# Mutations in a nanobody against a glutaredoxin domain-containing protein

The binder, a nanobody, covers a surface of helices, loops and strand residues on a glutaredoxin domain-containing protein from Gammaproteobacteria. Structures and outcomes are all computed by a prediction model, not measured. Numbering is sequential along each chain, with no antibody scheme.

Target: MADKQYPVTLFSLSWCSFCRAAKQLLTQLEIPFRVFELDQGDFLEPQRQREVRSRLQVLTRSGTLPQLFIGGDSVGGYTDSQAAARDGRLTALLEKHHITTGKP

Starting nanobody: QVQLQESGGGLVQAGGSLRLSCAASGSTSRINGMGWYRQAPGKEREFVAGIDSDGYTPYADSVKGRFTISRDNDTVYLQMNSLKPEDTAVYYCAATVRRSGSDGTALLYWGQGTQVTVSS

In silico complex, binder last:
Amino acid sequence: MADKQYPVTLFSLSWCSFCRAAKQLLTQLEIPFRVFELDQGDFLEPQRQREVRSRLQVLTRSGTLPQLFIGGDSVGGYTDSQAAARDGRLTALLEKHHITTGKP
Amino acid sequence: QVQLQESGGGLVQAGGSLRLSCAASGSTSRINGMGWYRQAPGKEREFVAGIDSDGYTPYADSVKGRFTISRDNDTVYLQMNSLKPEDTAVYYCAATVRRSGSDGTALLYWGQGTQVTVSS
Repeated sequence: MADKQYPVTLFSLSWCSFCRAAKQLLTQLEIPFRVFELDQGDFLEPQRQREVRSRLQVLTRSGTLPQLFIGGDSVGGYTDSQAAARDGRLTALLEKHHITTGKP
Repeated sequence: QVQLQESGGGLVQAGGSLRLSCAASGSTSRINGMGWYRQAPGKEREFVAGIDSDGYTPYADSVKGRFTISRDNDTVYLQMNSLKPEDTAVYYCAATVRRSGSDGTALLYWGQGTQVTVSS
């Protein structure tokens, strides 16, 4: 059990166009990522849903989706993530957190 | 600010068909997509089908080929054919509503659900 952190995390809705666009962006950049689909599974349990929504609201000042995190740093929704990819902030965050991109 | 009202549920024999409808009201100009979820007794709610503004229409594997989603303005439909007892659930309408501004995010709104019961 060498690594318990998820270096890139996308909080998402399984079919929303902004969420799909964010997934496509990360895939095209060959950034490995973990997805939490907030419209599925145990994320719909009342206590779990309140906890996740509350944390997202604090970290992003909204409860909307998608929300991209690199390590613990908030990047934002699809528009912010696209901008970060274009201006080098995404690369800088990946390097800060020692995240390898490309094929394994 | 968006209200969703489902209709068309009921009791049907296995192999039968039902068509669910969901009408949206309120601030509907920001609706980006609409979809359906379901929750069977004792199980977690699950995604069934969605239809988004770019024409993307995903289906859960368990319903592919049997269910068809369509949308007319602010009303979404789910045509359910070849129904099985395992399709028995409360079916929930959902809508994705854009946040104001241009941050590329949306919020999910839910309806109150309509019961579908498929007898064997």

At the outset, the binder's framework, CDR2 and CDR3 surround target Trp15, while CDR1 and CDR2 make polar contacts with Ser17 and Arg20. CDR3 also meets target Leu13, Phe18, Thr64 to Pro66, and Gly77 to Thr79. Each round mutates the running best, initially this design, and is compared with it.

Round 1. With threonine in place of Asp52 in CDR2 and glycine in place of Ser102 in CDR3, the design ranks about the same, and neither mutation is kept. Thr52 rests against target Trp15, giving up the aspartate's hydrogen bonds to Ser17. Gly102 loses the backbone bond to target Thr79, and binder Asn32 releases Ser17. These bonds appear dispensable here.

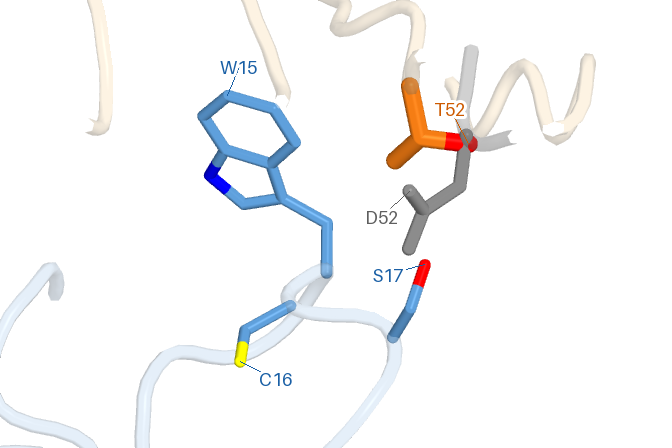
Threonine in place of Asp52 near target Trp15, Cys16 and Ser17, with the old side chain gray, the new one orange and target residues blue. Here and below, any dashes link polar atoms that lie close in one sampled model; a bond that most other predictions lack is treated as absent in the text.

Round 2. Valine in place of Ala106 in CDR3 ranks higher and becomes the running best. Valine preserves the backbone hydrogen bond with target Leu65 and adds contact with Cys16 and Phe18. Its extra methyl groups probably fill nonpolar space that alanine leaves open.

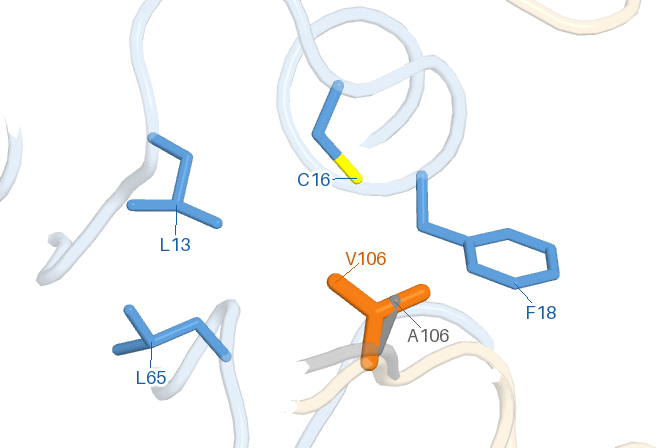
Valine in place of Ala106, with target Leu13, Cys16, Phe18 and Leu65.

Round 3. Histidine in place of Gly35 in CDR1 ranks lower and is dropped. Glycine only grazes target Trp15, whereas histidine presses against it. Binder Tyr37 loses its hydrogen bond to that tryptophan, and Asp52 and Thr96 lose contact with it, suggesting that the added ring crowds its neighbors.

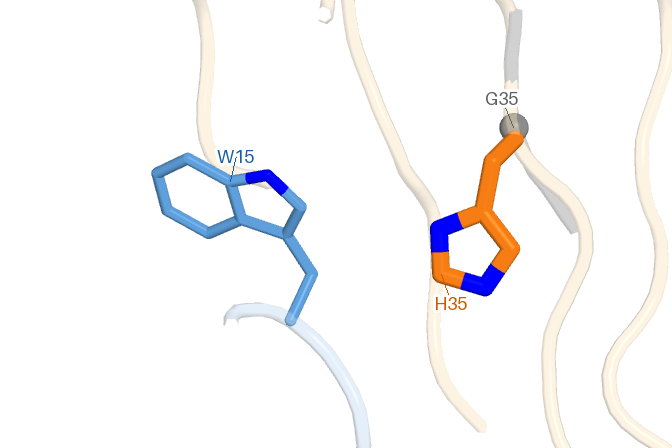
Histidine in place of Gly35, beside target Trp15.

Round 4. Proline in place of Gly50 in CDR2 leaves the ranking essentially unchanged, so glycine stays. The proline ring turns a marginal contact with target Trp15 into a closer one, with no predicted benefit.

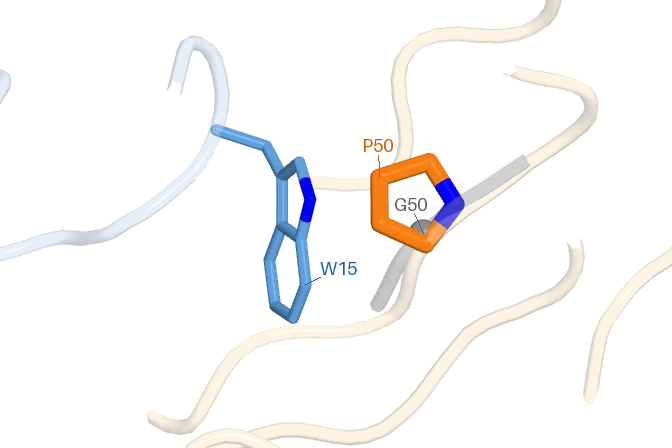
Proline in place of Gly50, beside target Trp15.

Round 5. Lysine in place of Arg99 and leucine in place of Val106, both in CDR3, rank far lower and are discarded. Lys99 retains target Thr64 but loses Ser62, while Leu106 has the same partners as valine. Binder Thr105 leaves target Pro66, and Asp52 loses its bond to the Ser17 backbone. Leucine may be too long for its site, though this round cannot separate the mutations.

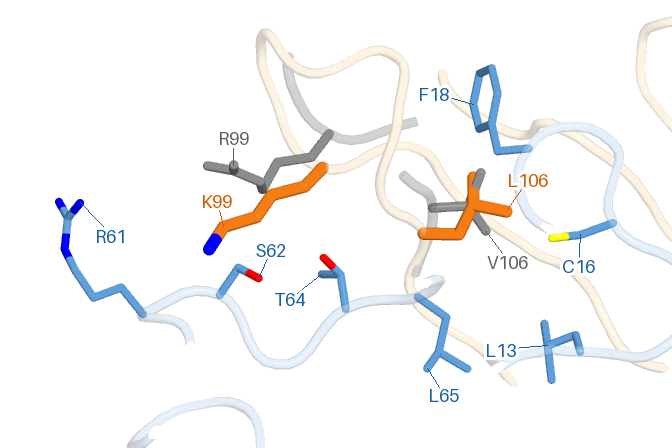
Leucine in place of Val106 and lysine in place of Arg99, with target residues including Cys16, Phe18, Ser62 and Thr64.

Round 6. The design ranks far lower with leucine in place of Arg98 and isoleucine in place of Thr105, and this CDR3 pair is dropped. Leu98 still touches target Phe18. Ile105, lacking a hydroxyl, loses the hydrogen bond to target Thr64, moves to Leu13 and Cys16, and bonds with the Leu65 backbone. Binder Asp52 and Tyr56 leave target Trp15. The loop seems to shift, though either mutation could be responsible.

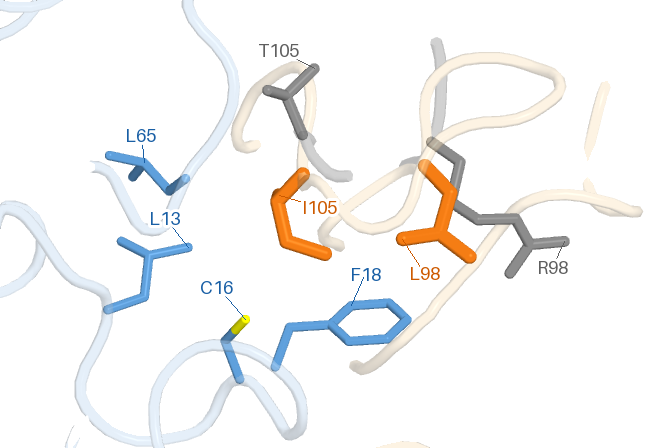
Isoleucine in place of Thr105 and leucine in place of Arg98 near target Leu13, Cys16, Phe18 and Leu65, with the old binder laid onto the new pose.

Round 7. Glutamate in place of Asp103 and methionine in place of Leu108, both in CDR3, rank higher and join Val106 in the running best. Glu103 keeps the backbone bond to target Thr79 and now also lies against that residue. Met108 meets target Leu13, as leucine does. Glutamate's reach or methionine's flexibility may improve the fit, but neither is tested alone.

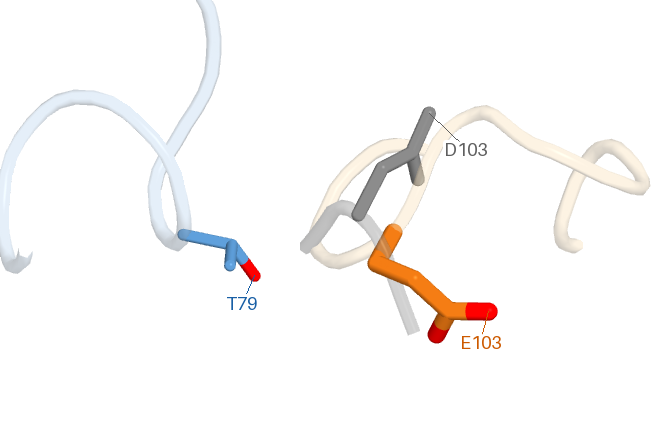
Glutamate in place of Asp103, beside target Thr79.

Round 8. Tyrosine in place of Arg98 ranks lower, so arginine stays. Both side chains contact target Phe18, but with tyrosine, binder Glu103 loses its backbone bond to Thr79. A rigid ring may suit the loop less well than arginine's flexible, charged chain.

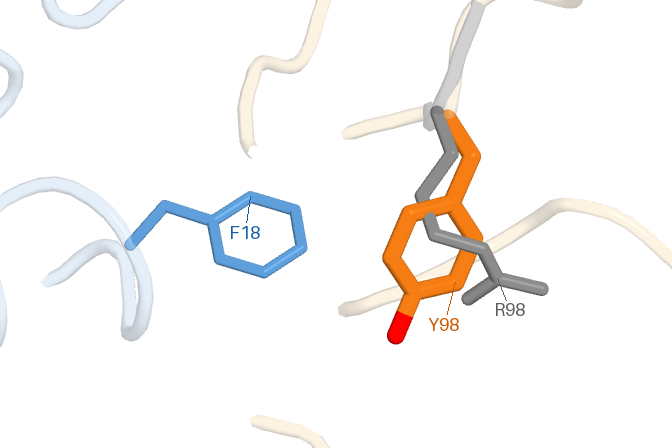
Tyrosine in place of Arg98, beside target Phe18.

Round 9. A lower ranking follows from alanine in place of Thr96 and leucine in place of Arg99, and neither CDR3 mutation is retained. Ala96 still touches target Trp15. Leu99 keeps Thr64 but loses arginine's contact and backbone hydrogen bond with target Ser62, and binder Leu107 also leaves Thr64. Lost polarity at either position could contribute.

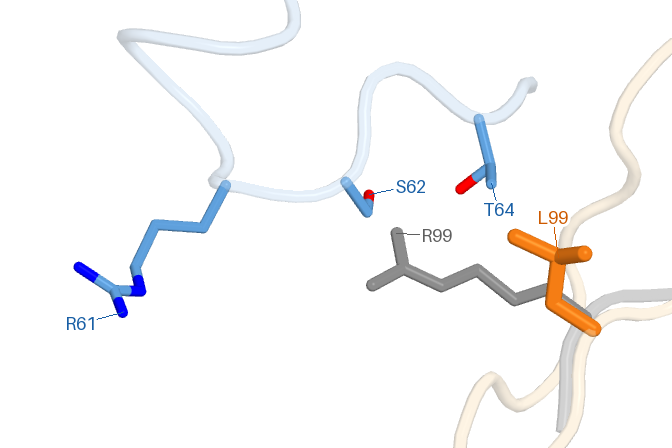
Leucine in place of Arg99, with target Arg61, Ser62 and Thr64.

Round 10. Tryptophan in place of Ser53 in CDR2 ranks about level and is not adopted. Serine skims target Ser17, while tryptophan finds no stable partner. Binder Asp52 loses a hydrogen bond to Ser17 and its salt bridge with Arg20, at little apparent cost.

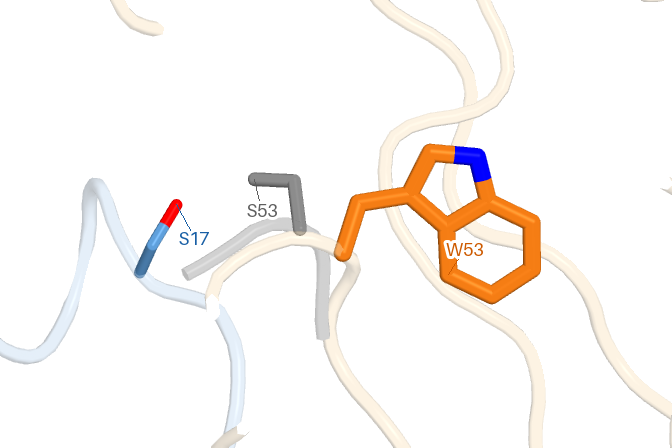
Tryptophan in place of Ser53, near target Ser17.

Round 11. Serine in place of Gly35 and methionine in place of Val106 rank far lower and are discarded. No reliable binding arrangement is predicted, so contacts cannot explain the result. Added bulk beside target Trp15, or beside Cys16 and Phe18, would be consistent with rounds 3 and 5.

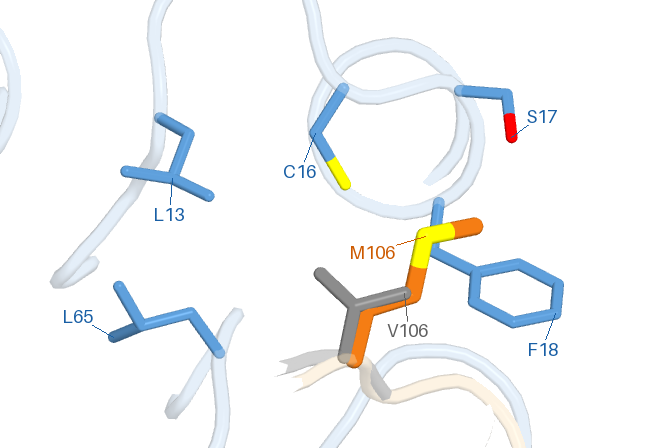
Methionine in place of Val106, with target residues including Cys16, Phe18 and Leu65.

Round 12. With tyrosine in place of Met108, the design ranks lower, and methionine stays. Tyrosine keeps target Leu13, reaches Gln49, Arg53 and Leu65, and hydrogen-bonds to Gln49, while its backbone bonds to Arg53. These added contacts do not account for the decline.

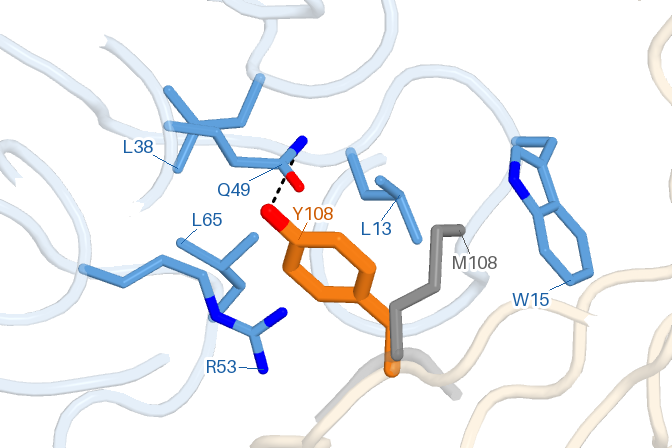
Tyrosine in place of Met108, with target residues including Leu13, Gln49, Arg53 and Leu65.

Round 13. Asparagine in place of Gly104 in CDR3, together with alanine in place of Val106, ranks far lower and is dropped. Asn104 retains the backbone bond with target Tyr78 and extends hydrogen bonding along Tyr78 to Asp80. Ala106 keeps target Phe18 but loses Cys16, and binder Asp52 loses its bonds to Ser17. Reversing round 2 probably contributes, and replacing glycine may also strain the loop.

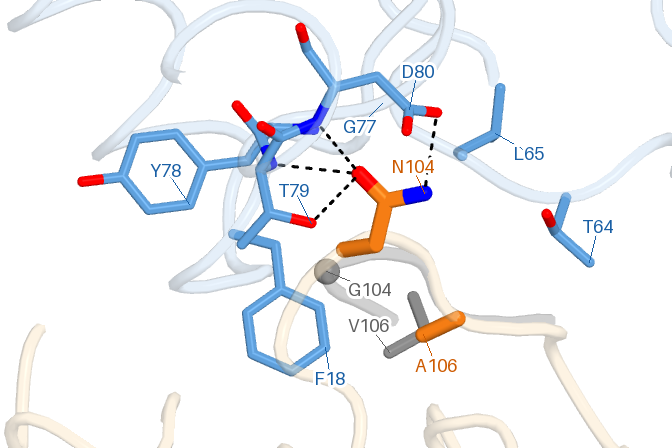
Asparagine in place of Gly104 and alanine in place of Val106, with target residues including Phe18, Leu65 and Gly77 to Asp80.

Round 14. Methionine in place of Asn32 in CDR1 and glutamine in place of Asp54 in CDR2 rank lower, and neither is kept. Met32 trades a hydrogen bond to target Ser17 for contact with Phe18. Neutral Gln54 loses the salt bridge to target Arg20, and binder Asp52 releases Ser17. Since round 1 tolerates losing Ser17 bonds, the missing charge is a plausible but unproven cause.

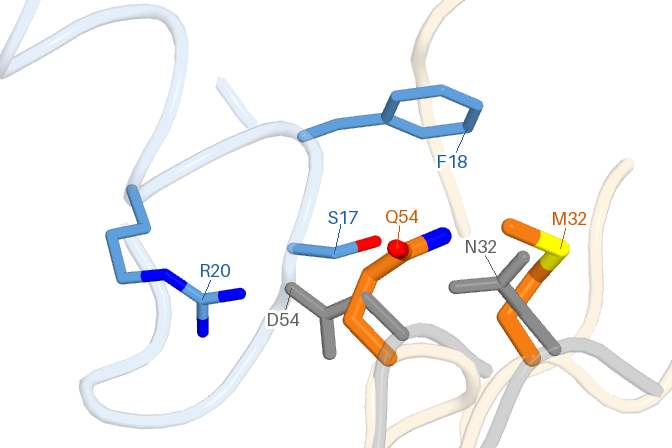
Methionine in place of Asn32 and glutamine in place of Asp54, with target Ser17, Phe18 and Arg20.

Round 15. The ranking hardly moves with phenylalanine in place of Tyr56 in CDR2, and tyrosine remains. Either ring lies against target Trp15 and Arg20, so the hydroxyl appears unnecessary.

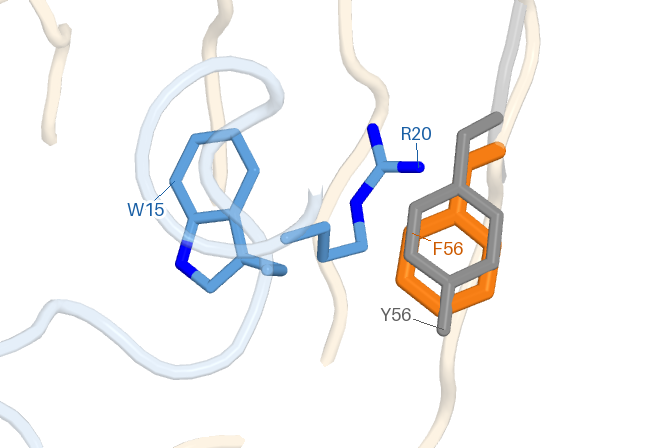
Phenylalanine in place of Tyr56, with target Trp15 and Arg20.

Round 16. Lysine in place of Arg99 ranks about the same and is not carried forward. It keeps target Thr64 and a positive charge but loses Ser62, including the backbone hydrogen bond. That bond thus seems optional, and Leu106 becomes the likelier cause of the drop in round 5, although the running best has since changed.

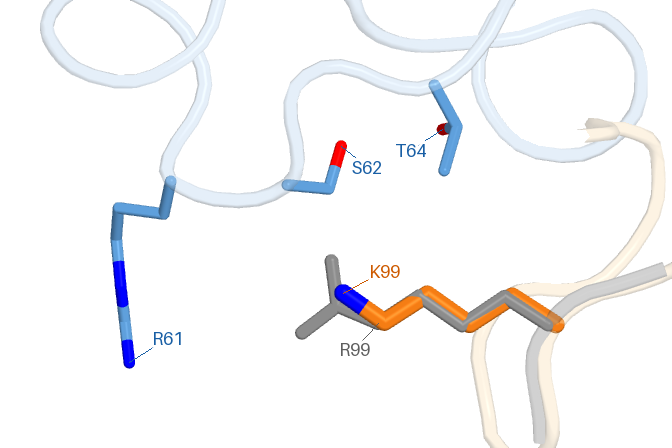
Lysine in place of Arg99, with target Arg61, Ser62 and Thr64.

The overall best design comes from round 7 and carries Glu103, Val106 and Met108. It ranks far higher than the start, and its predicted interface is moderately confident.

Final nanobody: QVQLQESGGGLVQAGGSLRLSCAASGSTSRINGMGWYRQAPGKEREFVAGIDSDGYTPYADSVKGRFTISRDNDTVYLQMNSLKPEDTAVYYCAATVRRSGSEGTVLMYWGQGTQVTVSS

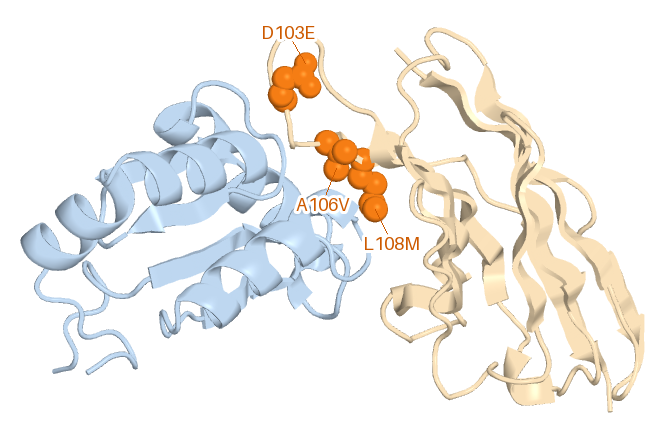
The final complex, with the target pale blue, the binder pale orange and side chains that differ from the start as orange spheres.

The predictions favor a CDR3 that hydrogen-bonds through its backbone to target Leu65, Tyr78 and Thr79. The clearest preference is for compact, nonpolar valine at binder position 106, against target Cys16 and Phe18. Glu103 beside Thr79 and Met108 beside Leu13 are favored as a pair, and arginine is preferred to tyrosine at 98.

Target Trp15 is enclosed by binder Tyr37, Phe47, Pro58, Thr96 and an aromatic ring at 56, with glycine leaving room at 35. Either arginine or lysine serves at 99. Evidence from paired mutations more tentatively supports keeping Gly104, Thr105 against target Thr64, and acidic Asp54 opposite target Arg20.

The predictions argue against histidine at 35, tyrosine at 108 and, with less certainty, longer side chains at 106. Extra contacts alone do not reliably raise the ranking.